Fitting a helical minibinder to a SpoOB domain

How does a small protein grip a surface that is part greasy and part polar? The SpoOB alpha-helical domain-containing protein from Radiobacillus poses that problem: at this site, leucine, methionine and tyrosine sit among amides and charges, spread over helices, loops and a strand.

The target sequence: MKDEEKIVELLSFYRHDWLNDLQLLMGYASMGKMDKVRDKIEAAIEAAKMERRISNLNMSKTALWVISFNWYHSNFRLTFSVFKDYGNLSMFDESIHKQAVEFVQVLERCSDEMEMYEGTFLIQPFNEERTEVILSFQGKFSEEESLRSALDTPDLENVIVEKEEEEIMTCSMSWICDSK

The starting binder, with 76 residues in three helices: RRDYEAYRRLFNAFMRYVERHPGPETFEAFDAFMEWYEALLRYGDAGRRGRELVERLYREYLRRFEEWLRRLRRRQ

All structures and outcomes here are computed from models of the interface, not measured. Every edit is to the binder, and each candidate is built on and compared with the current lead.

The first candidate is F11V/F27Y/F30Y/A46R. F11 rests on target Q23 and G27, F27 on M31, F30 across G27, Y28, M31 and K33, and A46 on M116. How does it compare with the starting design?

Prediction: It probably underperforms by a wide margin. The model cannot place it reliably, so its contacts are unknown. The edits shrink one nonpolar contact and add polarity to others, but none can be blamed individually.

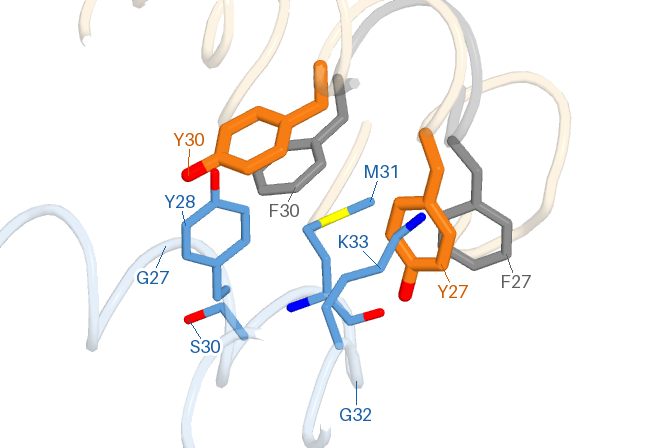
F30Y and F27Y, laid onto the earlier pose near target G27, Y28, M31 and K33, with old side chains gray, new ones orange and target residues blue. These views use one predicted model apiece and draw its polar contacts as dashes; the text counts only contacts that most of the models share.

Y17 has no lasting target contact. R48, early in helix 3, touches target M114, hydrogen-bonds with it backbone to backbone and forms a salt bridge with E115. Is binding better after Y17L/R48P?

Prediction: Better, yes, and this becomes the current lead. P48 keeps only the packing against M114, L17 stays out of contact, and binder R8 gains a hydrogen bond to target H16. Proline often suits the start of a helix, which may offset the lost bonds, though Y17L could also contribute.

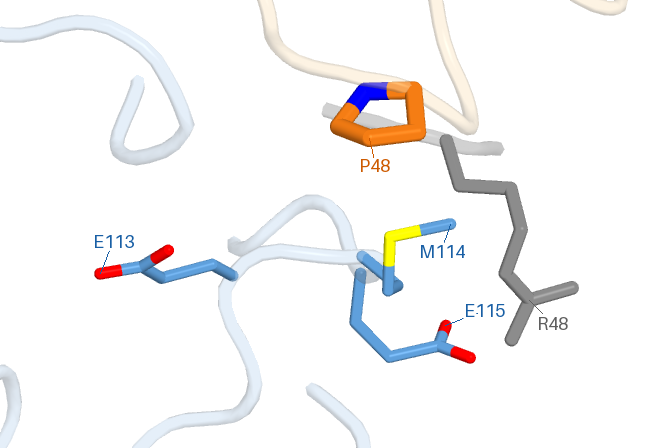
R48P beside target E113, M114 and E115.

E19, in helix 1, grazes target S30, while L53 and E60 in helix 3 make no stable contact. Does E19L/L53I/E60R make a better or a worse binder?

Prediction: A worse binder, with no dependable binding position. The original contacts do little to explain this.

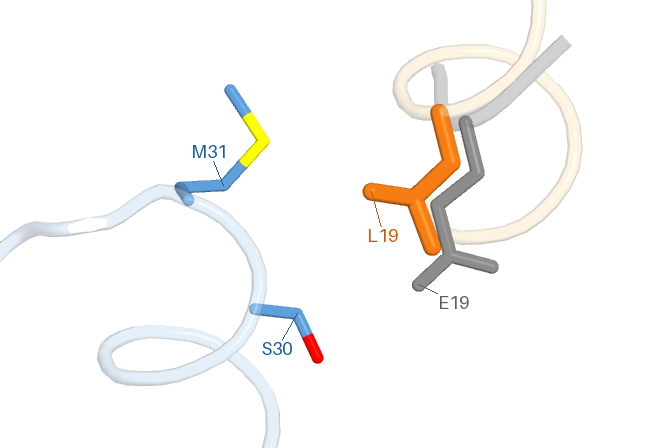
E19L near target S30 and M31.

Neither Y7 nor R16, both in helix 1, consistently touches the target. Is Y7R/R16E a poorer binder than the current lead?

Prediction: No, it is a better one, and both edits stay. The new residues also remain out of contact. Binder Y4 picks up target L19, but the R8 bond to target H16 and the D45 salt bridge to target R77 disappear, leaving no clear explanation.

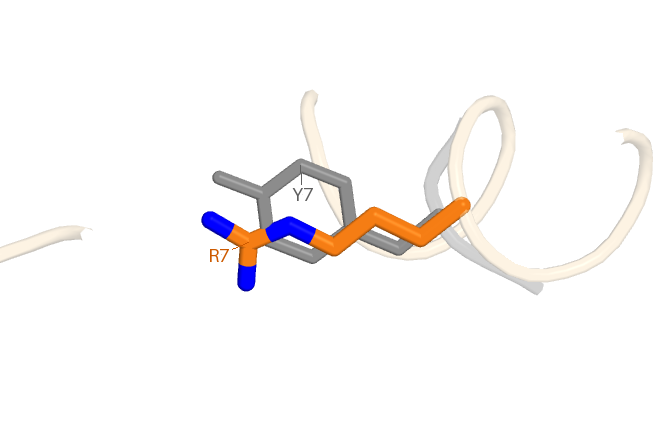
Y7R, with no target residue near enough to draw.

In helix 2, F30 covers the target patch around G27 and Y28. E38 lies against L24 and Y28, hydrogen-bonds to Y28 and pairs with K40. How does F30Y/E38V fare?

Prediction: It probably falls far below the current lead, and no trustworthy pose emerges. Valine cannot make glutamate's polar bonds, and tyrosine's hydroxyl may fit the patch badly. F30Y has now appeared in two large losses, though never alone.

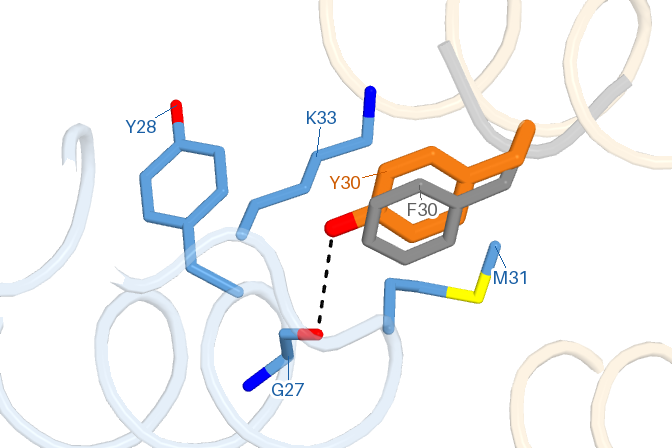
F30Y among target G27, Y28, M31 and K33.

E19 brushes target S30, F27 leans on M31, and A29 in helix 2 has no regular partner. Does E19R/F27Y/A29L improve binding?

Prediction: It does, giving a new current lead. Y27 still meets M31, R19 and L29 make no lasting contact, and binder R8 gains a backbone hydrogen bond with target Q23. The source of the gain is unclear, but tyrosine is evidently tolerated at 27.

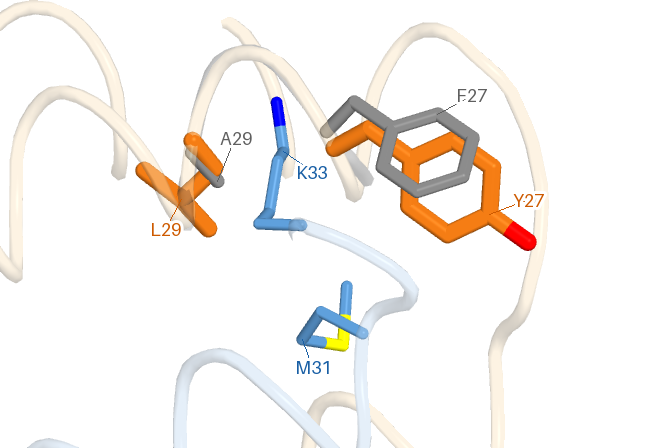
F27Y and A29L near target M31 and K33.

Y27 now sits against target M31. The loop residues D3 and H21, and L62 in helix 3, lack stable contacts. Is D3N/H21N/Y27N/L62R a step up or down?

Prediction: A step up, and all four edits carry forward. N27 only skims M31 and K33, and the others remain out of contact. That does not explain the gain, but it suggests position 27 needs no aromatic ring.

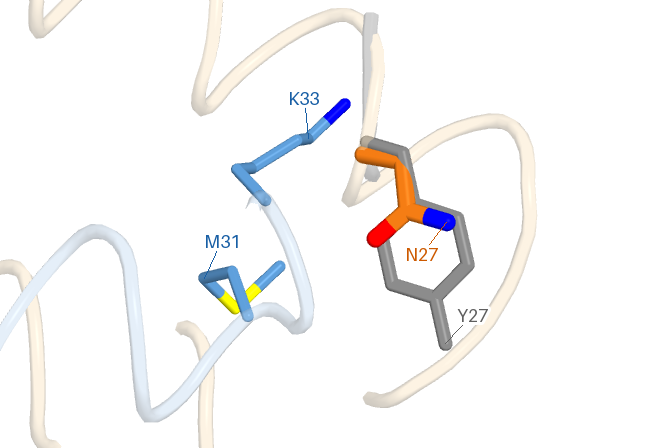
Y27N beside target M31 and K33.

L41, in helix 2, nestles against target N20 and L24, and P48 against M114. Does L41Q/P48M weaken binding?

Prediction: Yes, it is a poorer binder. Q41 hydrogen-bonds to N20 but gives up the packing, while M48 touches M114 and restores the backbone bond to it. These bonds may not repay the loss of leucine's nonpolar surface or proline's rigidity.

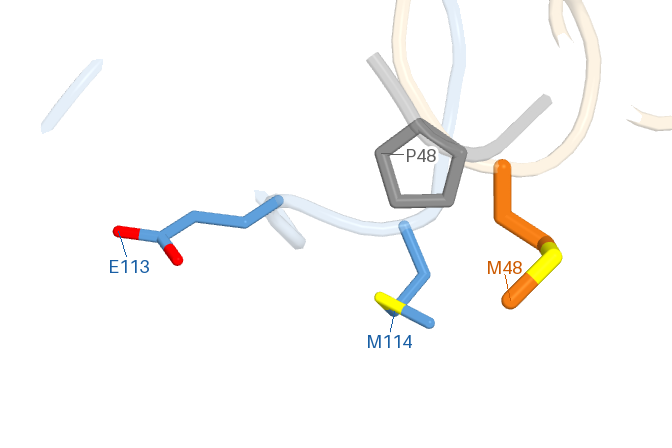
P48M next to target E113 and M114.

R8 has a backbone hydrogen bond with target Q23, and F11 covers Q23 and G27. At this stage A46 touches R77, while R49 lies along E115 and M116, forming a salt bridge with E115. What does R8Q/F11I/A46I/R49S do?

Prediction: It probably underperforms the current lead. I46 spreads over S74, N75, R77 and M116, but I11 loses G27, and Q8 and S49 make only glancing contacts. The losses plausibly outweigh the extra packing.

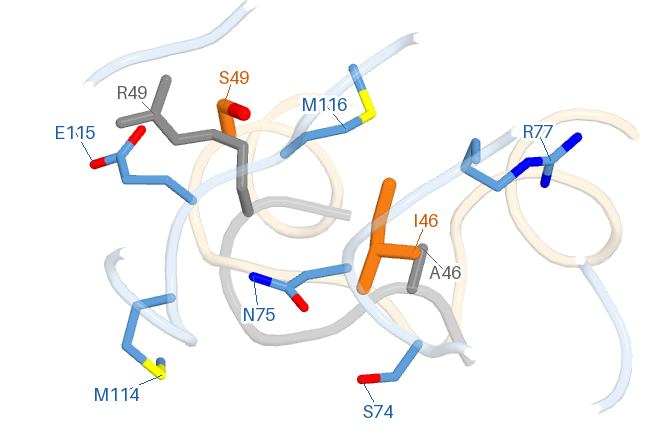
A46I and R49S near target S74, N75, R77, E115 and M116.

M15, in helix 1, contacts target G27 and M31, and Y43, in helix 2, contacts M116. Is binding better after M15F/Y43F?

Prediction: No, it is far worse. Both phenylalanines keep those partners, and binder R7 even gains a hydrogen bond to target N20, so the contacts do not account for the drop. A rigid ring may fit less well than flexible methionine, or Y43's hydroxyl may matter.

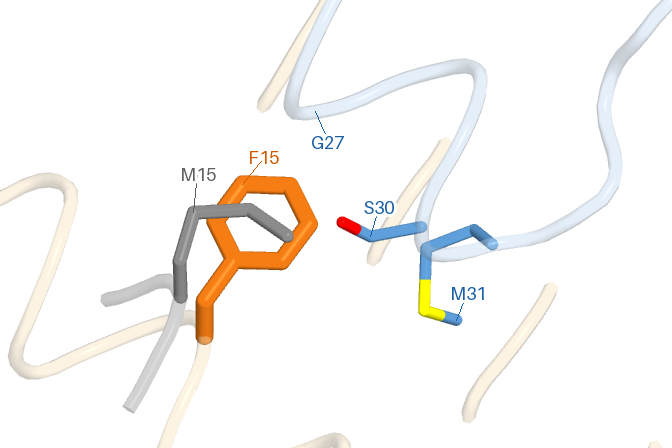
M15F facing target G27, S30 and M31.

Y4 rests on target H16, E38 engages L24, Y28 and K40, R42 just reaches R77, and A46 lies against R77. Does Y4L/E38Y/R42K/A46L help or hurt?

Prediction: It hurts badly. L4 keeps H16 and L46 adds S74 and M116, but K42 falls out of contact and binder Y43 loses M116. Y38 retains only L24. As with E38V, losing the bonds to Y28 and K40 is a likely cost, though neither edit is tested alone.

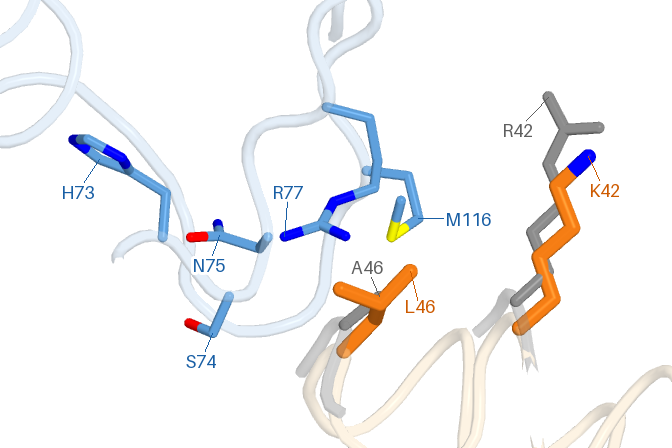
A46L and R42K near target S74, R77 and M116.

M34, in the middle of helix 2, fits against target L24 and Y28. Is M34I a poorer binder?

Prediction: Yes, poorer. I34 keeps both partners, but binder E38 loses its salt bridge to target K40. Isoleucine branches close to the backbone and may disturb a fit that methionine can bend into.

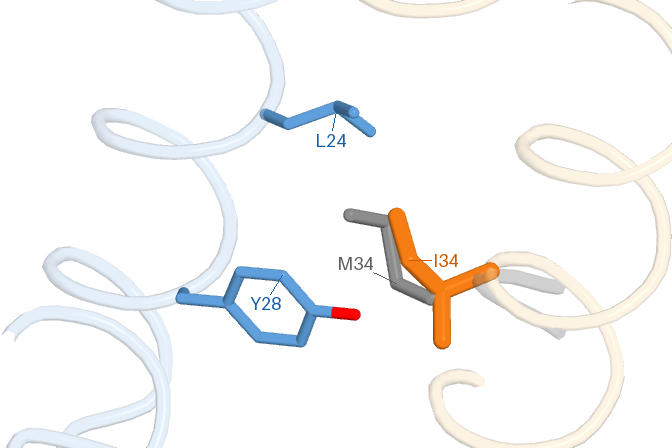
M34I against target L24 and Y28.

V18, late in helix 1, touches target M31. How does V18Y compare with the current lead?

Prediction: It probably does less well. Y18 still touches M31, but binder M15 loses target G27, and binder R42 ends up near the similarly charged target K40. The bulky ring may nudge the binder out of position.

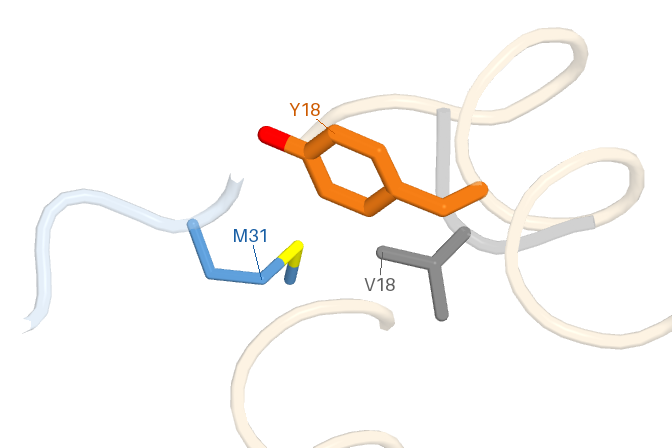
V18Y beside target M31.

F30 still spans target G27, Y28, M31 and K33. Does F30R improve binding?

Prediction: No, it is far worse. R30 keeps only M31. Binder M34 picks up target G27 and M31, while M15 loses G27 and Y37 loses L24. Glycine's missing side chain probably leaves a flat spot suited to a plain phenyl ring, which would fit the results with both arginine and tyrosine.

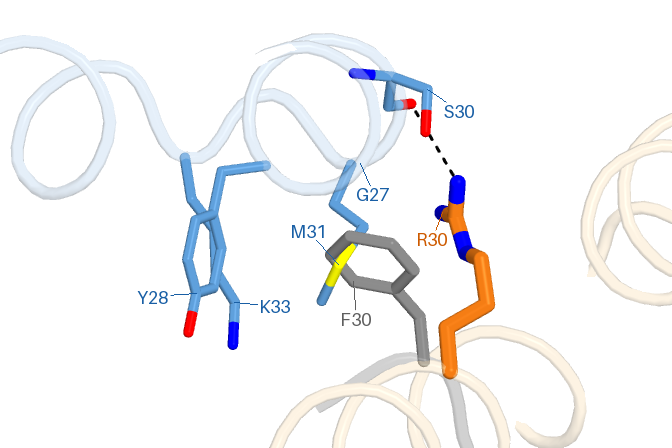
F30R near target G27, Y28, M31 and K33.

A46, in the loop between helices 2 and 3, touches target R77. Does A46N make a better or a worse binder?

Prediction: A better binder, and the edit is kept. N46 hydrogen-bonds to R77 and the backbone of S74, while fitting against both and M116. Binder R42 and Y43 also engage R77, although R42 brings a like charge close. Isoleucine and leucine reached the same area in candidates with other edits, but asparagine can also satisfy its polar groups, which likely explains the gain.

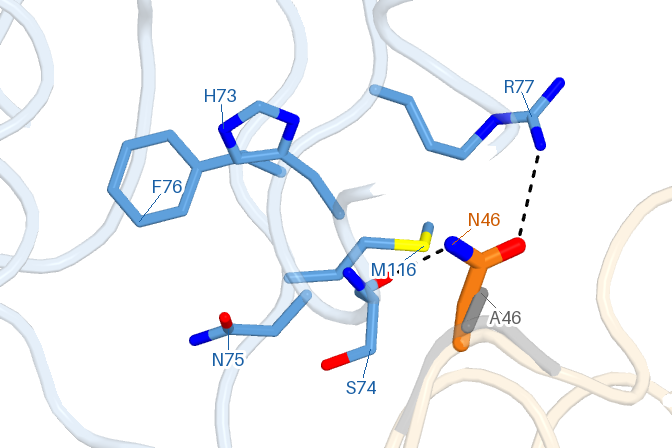
A46N among target S74, N75, R77 and M116.

This candidate is the best overall, with a confidently modelled interface and predicted binding far better than the start. It carries D3N/Y7R/R16E/Y17L/E19R/H21N/F27N/A29L/A46N/R48P/L62R.

The final sequence: RRNYEARRRLFNAFMELVRRNPGPETNELFDAFMEWYEALLRYGDNGPRGRELVERLYREYRRRFEEWLRRLRRRQ

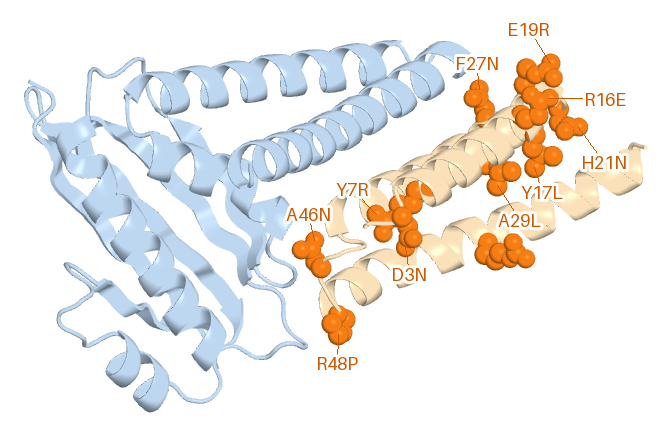
The final complex, with the target pale blue, the binder pale orange and side chains changed from the start as orange spheres.

For this target, the predictions favor a close nonpolar fit over its L24, G27, Y28 and M31, bordered by matched polar groups. On the binder, single edits support phenylalanine at 30, flexible methionine at 34, compact valine at 18 and hydrogen-bonding asparagine at 46. Combined edits suggest, less firmly, keeping F11, M15, L41, Y43 and P48, along with R8 for target Q23, E38 for target Y28 and K40, and R49 for target E115. Position 27 tolerates a small polar residue.

The predictions disfavor charge at 30, early branching at 34 and a bulky ring at 18. They also suggest avoiding tyrosine at 30 and replacing the acid at 38.